Designing a nanobody against ribosomal protein L22

The target is 50S ribosomal protein L22 from Candidatus Berkelbacteria, a component of the large ribosomal subunit.

Target sequence: MKTINITKRYAKIAPRKIRIVGYEIKYLTIEKAQRKLFLIKKYGARILEKMLSNGINILNEKNLEKNDFVISAIRADQGPALKRHIPRSRGRTSPLKKFQSHITIELSKK

The binder is a 113-residue nanobody, starting as: QVQLQESGGGLVQAGGSLRLSCAASGNISSDDEMGWYRQAPGKEREFVAAILPGDETYYADSVKGRFTISRDNAKNTVYLQMNSLKPEDTAVYYCASVEKDYWGQGTQVTVSS

Modelled complex:
């Protein structure tokens, strides 16, 4: 019945790139998720890894044992797209759209 | 409510193929994010594949290139085509409505040498 939510807003990553990493760790225990994230060589893994560390700190502050929790959900909602790059350099343009994500990790007791 | 029923599992030799089906009933629409997970004895459930609205697909690295997820929205059914099967693919395979956290009962896939 206890759930802990960790949210990061305005993460500089597209939602799809978070979701692919999220599928790899959903339903794992926190410990196994950390191990798996460490091995994944994608930027989304670094973001989720840091968010999990924040979740562990929250659990410790509440005197809850991290081994009693699993990752029950990972959501990545689209945030505002970043504006185009500052351009006005000769020959240097970056018309690349840069999506942002609002990421939520839900930890639920087993 | 929502029920998911997997079928198509069985025993197959390494290198063989199987096609799993997941029939959905209830309020699961073609706009739902659907997926396959698997769990081997003594191990935690792991991600296999997912298909999003618009038929965008995602695969675990261990199955990429060998497995294909698809769906037939008219039949409200999701499929997992598994080719080049290996003994390490042996597991119970679960169909899930990932966003809504609904799960099927699972179907056993056993790959022998």
């Amino acid at each position: 019945m206890k759930t802990i939510n960790i949210t990061k807003r305005y993460a500089k990553i597209a939602p799809r790139k978070i979701r692919i990493v999220g599928y790899e760790i959903k339903y794992l225990t926190i410990e196994k998720a950390q191990r798996k994230l460490f091995l994944i060589k994608k930027y989304g893994a670094r973001i989720l890894e840091k968010m999990l560390s924040n979740g562990i700190n929250i659990l410790n502050e509440k005197n809850l044992e991290k081994n009693d929790f699993v990752i029950s959900a990972i959501r990545a909602d689209q945030g505002p797209a970043l504006k185009r790059h500052i351009p006005r350099s000769r020959g240097r343009t970056s018309p690349l759209k840069k999506f942002q994500s609002h990421i939520t990790i839900e930890l639920s007791k087993k | 409510q929502v029920q998911l029923q997997e079928s198509g599992g069985g025993l197959v030799q390494a290198g063989g193929s199987l096609r799993l089906s997941c029939a959905a009933s209830g309020n699961i629409s073609s706009d739902d994010e659907m997926g396959w997970y698997r769990q081997a004895p003594g191990k935690e459930r792991e991600f296999v594949a997912a298909i999003l609205p618009g038929d965008e697909t995602y695969y675990a690295d261990s199955v990429k290139g060998r497995f294909t997820i698809s769906r037939d929205n008219a039949k409200n059914t999701v499929y997992l085509q598994m080719n080049s099967l290996k003994p390490e693919d042996t597991a119970v395979y679960y169909c899930a409505s990932v966003e809504k956290d609904y799960w099927g009962q699972g179907t056993q896939v056993t790959v022998s040498s």

The site includes target R16, R19, I20, Y23, E24 and K32 in helices, and K26, Y27, L28, T29 and K42 in loops. Numbering runs sequentially along each chain, without an antibody scheme. All structures and binding outcomes here come from computation, and none has been measured.

Every swap is in the binder. Each mutant is built on and compared with the reference, the best design so far, which is initially the starting sequence.

Up, down or flat: how does Y58S affect predicted binding?

Result: Down. In the reference, binder Y58 in CDR2 lies against target R16, I20 and Y23. Serine is probably too short to cover that patch, and the mutant has no reliable modelled pose.

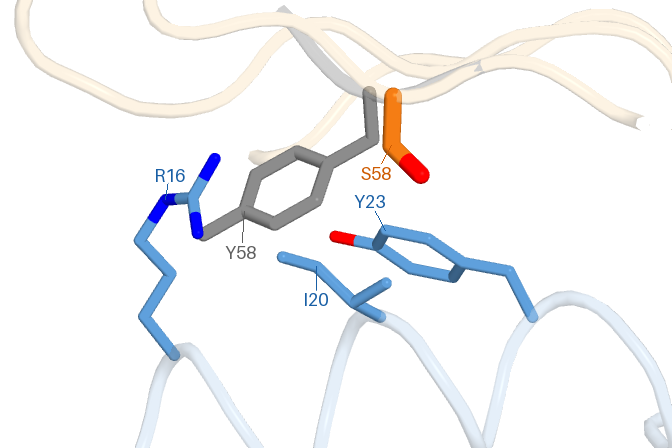
Y58S beside target R16, I20 and Y23, with the old side chain gray, the new one orange and target residues blue. These views use one predicted model apiece and draw its polar contacts as dashes; the description keeps to bonds found in a majority of the models.

Is Y58L expected to damage the interface?

Result: Yes, binding likely suffers. Leucine offers hydrophobic bulk but lacks tyrosine's flat ring and hydroxyl. Its placement is uncertain, though the loss suggests that greasiness alone is not enough here.

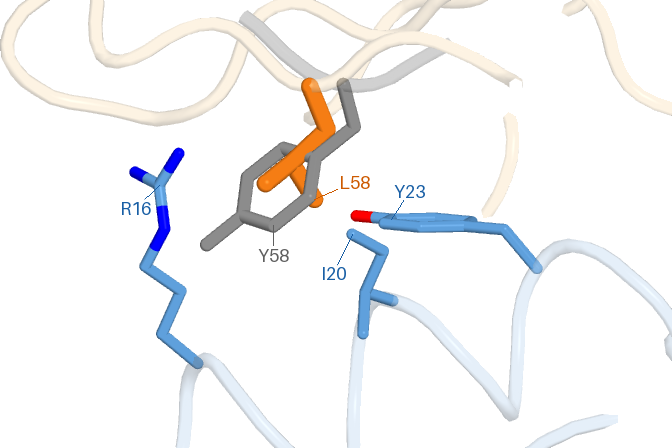
Y58L with target R16, I20 and Y23.

Does predicted binding survive Y58G intact?

Result: No, it weakens. Glycine removes the side chain that meets target R16, I20 and Y23, and may also loosen the backbone. No dependable pose emerges.

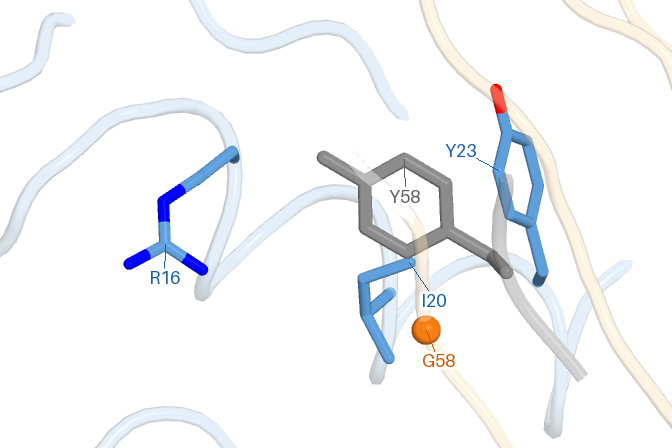
Y58G near target R16, I20 and Y23.

Does E33Q retain, exceed or fall short of the reference's predicted binding?

Result: It falls short. Binder E33 in CDR1 rests against target Y23 and hydrogen-bonds to it. Glutamine has a similar shape but no charge, and leaves the pose uncertain, so the negative charge may matter on this arginine-bearing helix.

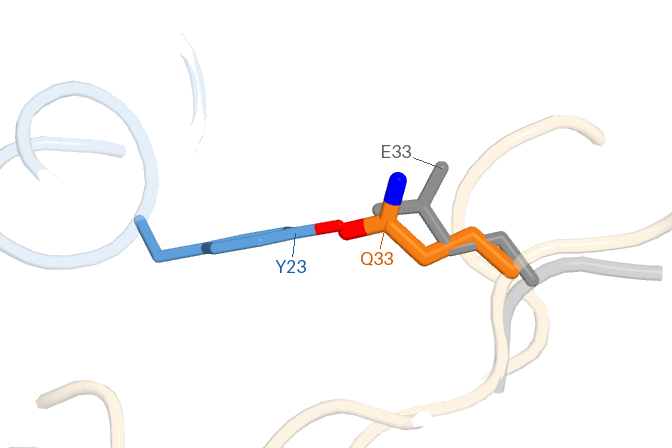
E33Q, overlaid on the reference pose, with target Y23.

Is the target predicted to be bound less tightly after Y58H?

Result: No, about equally tightly. Histidine keeps the packing on target I20, gives up R16 and Y23, and adds a hydrogen bond to E24. Elsewhere, binder E33 stops packing on target Y23 but forms a salt bridge with R19, binder Y37 hydrogen-bonds to the Y23 backbone, and binder L52 settles against Y23. Gains and losses appear to cancel, and the reference stays.

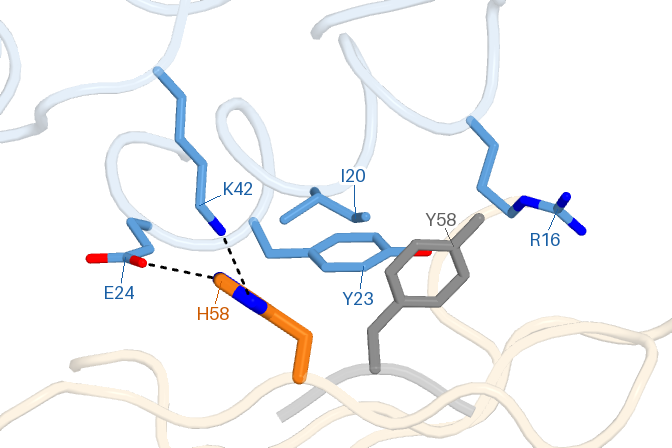
Y58H among target R16, I20, Y23, E24 and K42.

Does E33L with E56D sacrifice predicted binding strength?

Result: Yes, strength is sacrificed. Leucine cannot make binder E33's hydrogen bond to target Y23. In CDR2, aspartate shortens the acid that packs and forms a salt bridge with target R16. With no trustworthy pose and both swaps present, the blame cannot be divided.

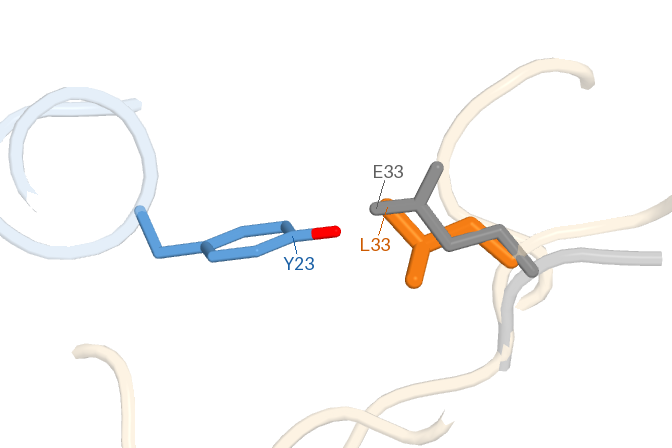
E33L, overlaid on the reference pose, with target Y23.

Does L52I send predicted binding up, down or leave it flat?

Result: Flat. Binder L52 in CDR2 only grazes target R19 and Y23, and isoleucine does the same. Moving the branch point seems to add no useful reach, and the swap is not kept.

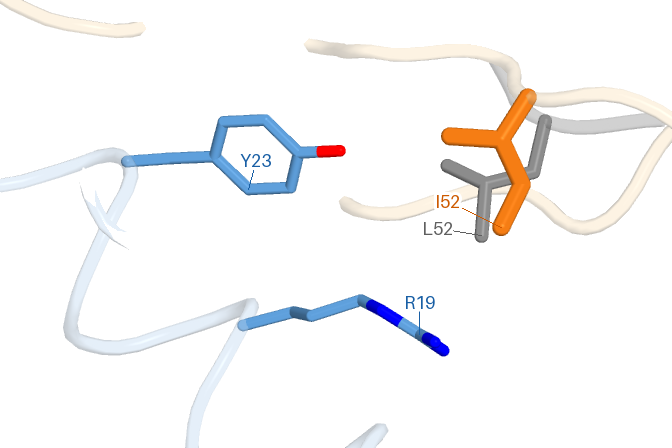
L52I beside target R19 and Y23.

Would Y58W harm the modelled interface?

Result: Yes, binding likely suffers. Tryptophan is aromatic too, but its double ring may fit poorly where tyrosine meets target R16, I20 and Y23. The pose is too uncertain to confirm that.

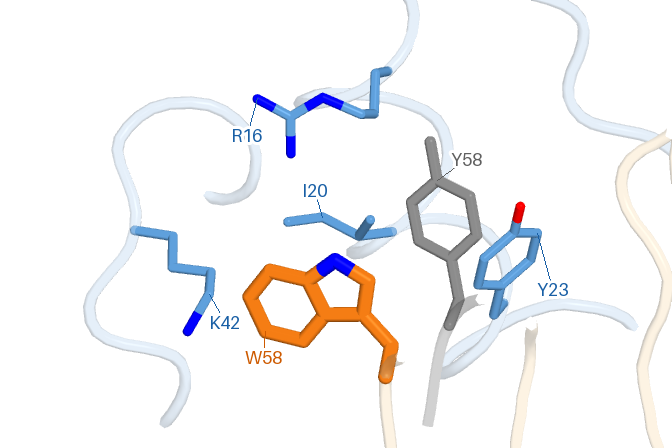
Y58W with target R16, I20, Y23 and K42.

Does predicted binding come through E33M and Y58L intact?

Result: No, it weakens. Hydrophobic chains replace both the acid bonded to target Y23 and the ring on R16, I20 and Y23, and no clear pose results. Y58L is already unfavorable alone, so methionine's own effect is unknown.

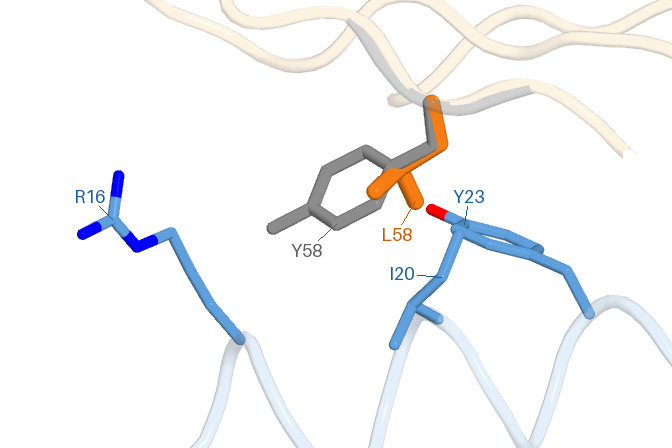
Y58L, overlaid on the reference pose, with target R16, I20 and Y23.

Does L52F with Y58H retain, exceed or fall short of the reference's computed binding?

Result: It exceeds it. Where leucine hardly reaches the target, binder F52 packs against R16, I20 and Y23, while H58 touches I20 and hydrogen-bonds to E24. Binder E33 gains packing and a salt bridge with target R19, and binder Y37 bonds to the Y23 backbone, although binder A50 loses touch with Y23.

Since Y58H alone is neutral, phenylalanine appears to supply the gain in this pairing, perhaps by covering the surface that histidine vacates. Both swaps enter the reference.

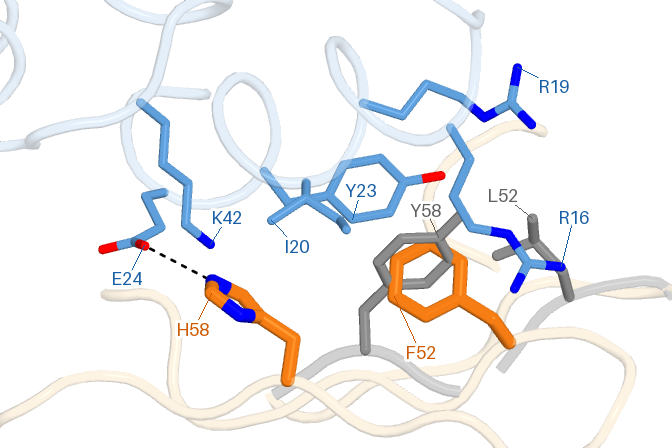
L52F and Y58H among target R16, R19, I20, Y23, E24 and K42.

Will the target be held less tightly in the model after V98L?

Result: No, more tightly. Binder V98 in CDR3 packs on target Y23 and makes a backbone hydrogen bond to K26. Leucine keeps the packing but loses that bond, and binder E33 no longer packs on Y23. The longer chain may fit the ring better, but the contacts do not establish why. V98L is carried forward.

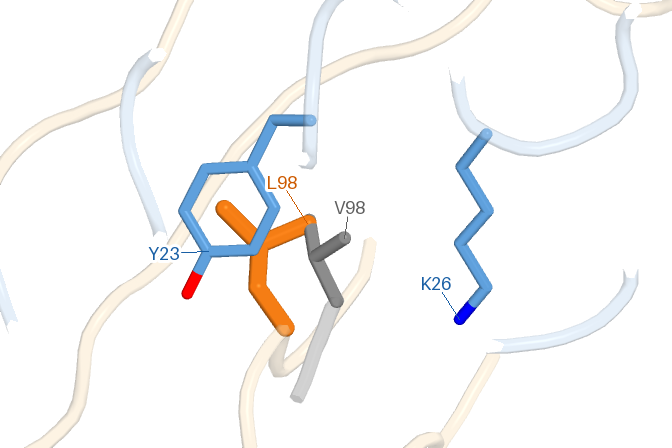
V98L with target Y23 and K26.

Does E33R with E99P cost predicted binding strength?

Result: Yes, a great deal. In the reference, binder E33 and E99, the latter in CDR3, both pack against target R19 and form salt bridges with it, and E33 also bonds to Y23. The mutant removes both acids and has no credible pose. Arginine could repel R19 and proline could distort the loop, but their effects cannot be separated.

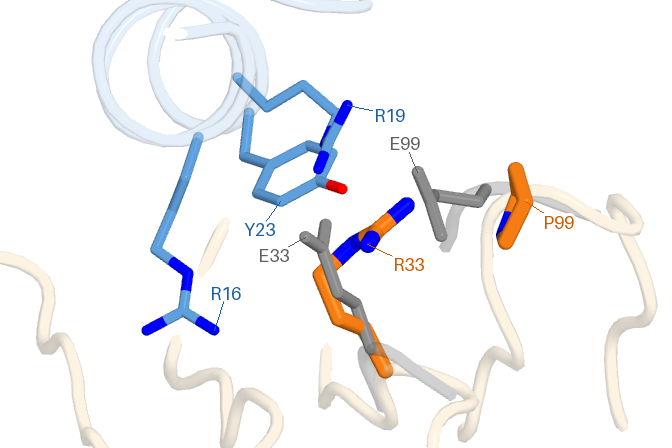
E33R and E99P, overlaid on the reference pose, with target R16, R19 and Y23.

Up, down or flat: where do L98Y and E99N take predicted binding?

Result: Down. Binder Y98 still packs on target Y23, but N99 has no lasting contact with the target, whereas glutamate packs and pairs with R19. Asparagine may be too short, though the bulkier tyrosine could also contribute.

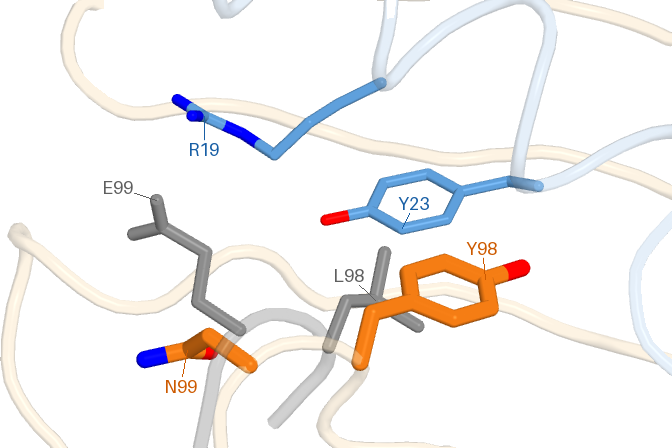
L98Y and E99N beside target R19 and Y23.

Are F52P and E99L together expected to damage the interface?

Result: No, binding likely holds. Binder P52 touches only target R16, giving up I20 and Y23, while L99 packs on R19 without a salt bridge. Binder E33 shifts its packing and salt bridge from R19 to R16 and regains packing on Y23, and binder P53 loses a backbone hydrogen bond to R16. Either this rearrangement or L99 may offset the missing ring. Neither swap is kept.

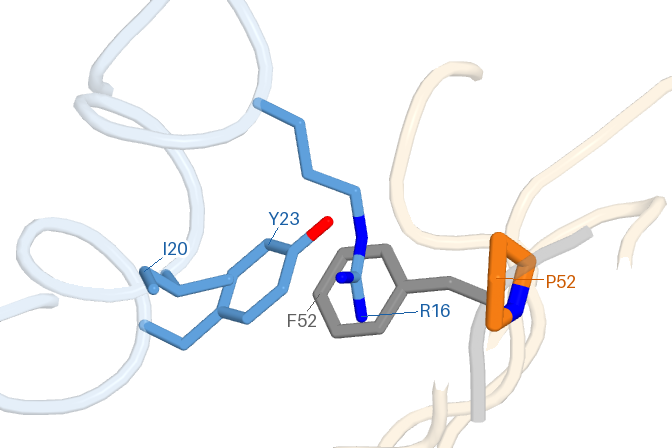
F52P with target R16, I20 and Y23.

Does modelled binding survive E99Q intact?

Result: Yes, and it improves. Glutamine keeps the packing on target R19 and drops the salt bridge. With binder E33 already pairing with R19, a second acid may be unnecessary, though the contacts alone do not explain the gain. E99Q joins the reference.

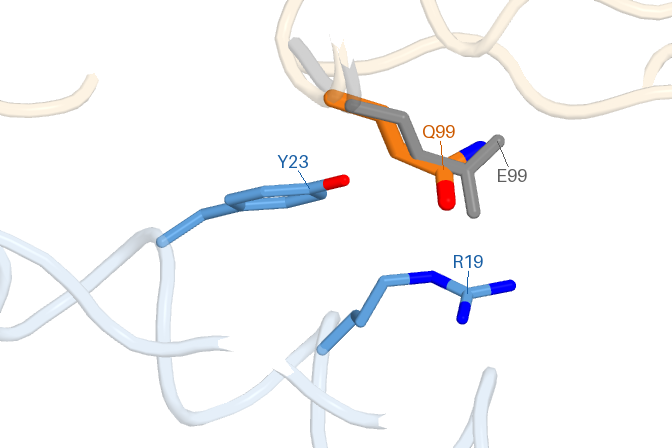
E99Q beside target R19 and Y23.

Does E33L alone retain, exceed or fall short of the reference's predicted binding?

Result: It falls far short. Binder E33 packs on target R19, forms a salt bridge with it and hydrogen-bonds to Y23. Leucine can make neither polar bond, which plausibly explains the loss, and the model finds no convincing pose.

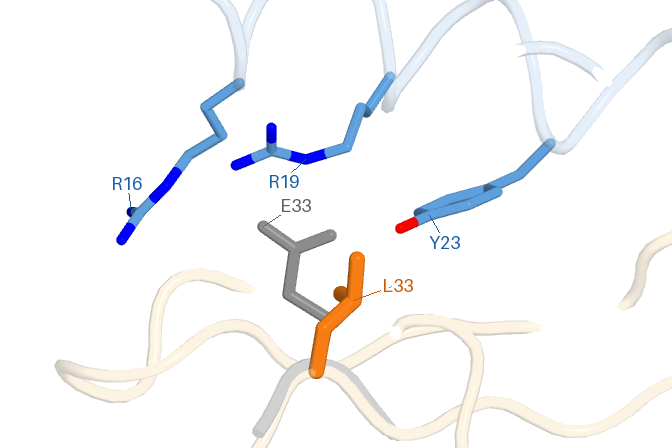
E33L, overlaid on the reference pose, with target R16, R19 and Y23.

The best design overall carries L52F, Y58H, V98L and E99Q. It has a confidently modelled interface and is predicted to bind far better than the starting nanobody.

Final sequence: QVQLQESGGGLVQAGGSLRLSCAASGNISSDDEMGWYRQAPGKEREFVAAIFPGDETHYADSVKGRFTISRDNAKNTVYLQMNSLKPEDTAVYYCASLQKDYWGQGTQVTVSS

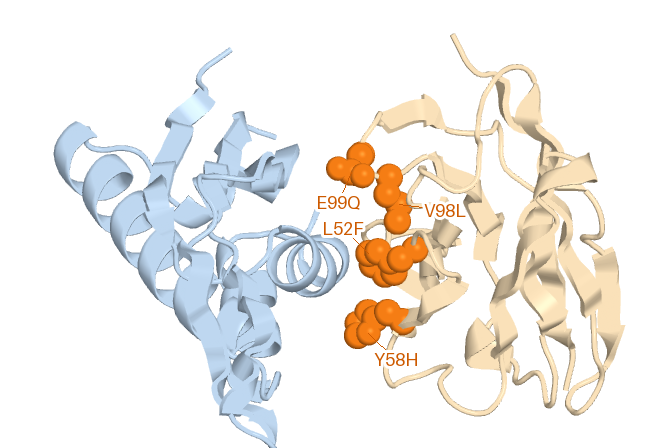
The final complex, with the target pale blue, the binder pale orange and side chains that differ from the start as orange spheres.

What does this target want from a binder?

The predictions favor glutamate at binder position 33, engaging target R19 and Y23. Every mutant that replaces it fares worse, including the single swaps to glutamine and leucine. At 58 they favor a modest ring with a polar group, tyrosine or histidine, and disfavor glycine, serine, leucine and tryptophan.

Alongside H58, the favored residue at 52 is phenylalanine, covering target R16, I20 and Y23, although proline is tolerated together with L99. Leucine suits position 98, against target Y23. Position 99 seems to need enough length to pack on R19 rather than a charge, with glutamine preferred to glutamate. The pairs containing asparagine or proline there are best avoided, though neither swap is tested alone.

Around this core, binder E56, D101 and E44 form modelled salt bridges with target R16, K26 and K32, respectively. Binder framework residues Y37, R45 and W103 pack on target Y27, and F47 on Y23 and E24. These contacts are largely untested, but they fit the pattern the predictions favor: close packing around the target's two tyrosines, with well-placed acids facing its positive charges.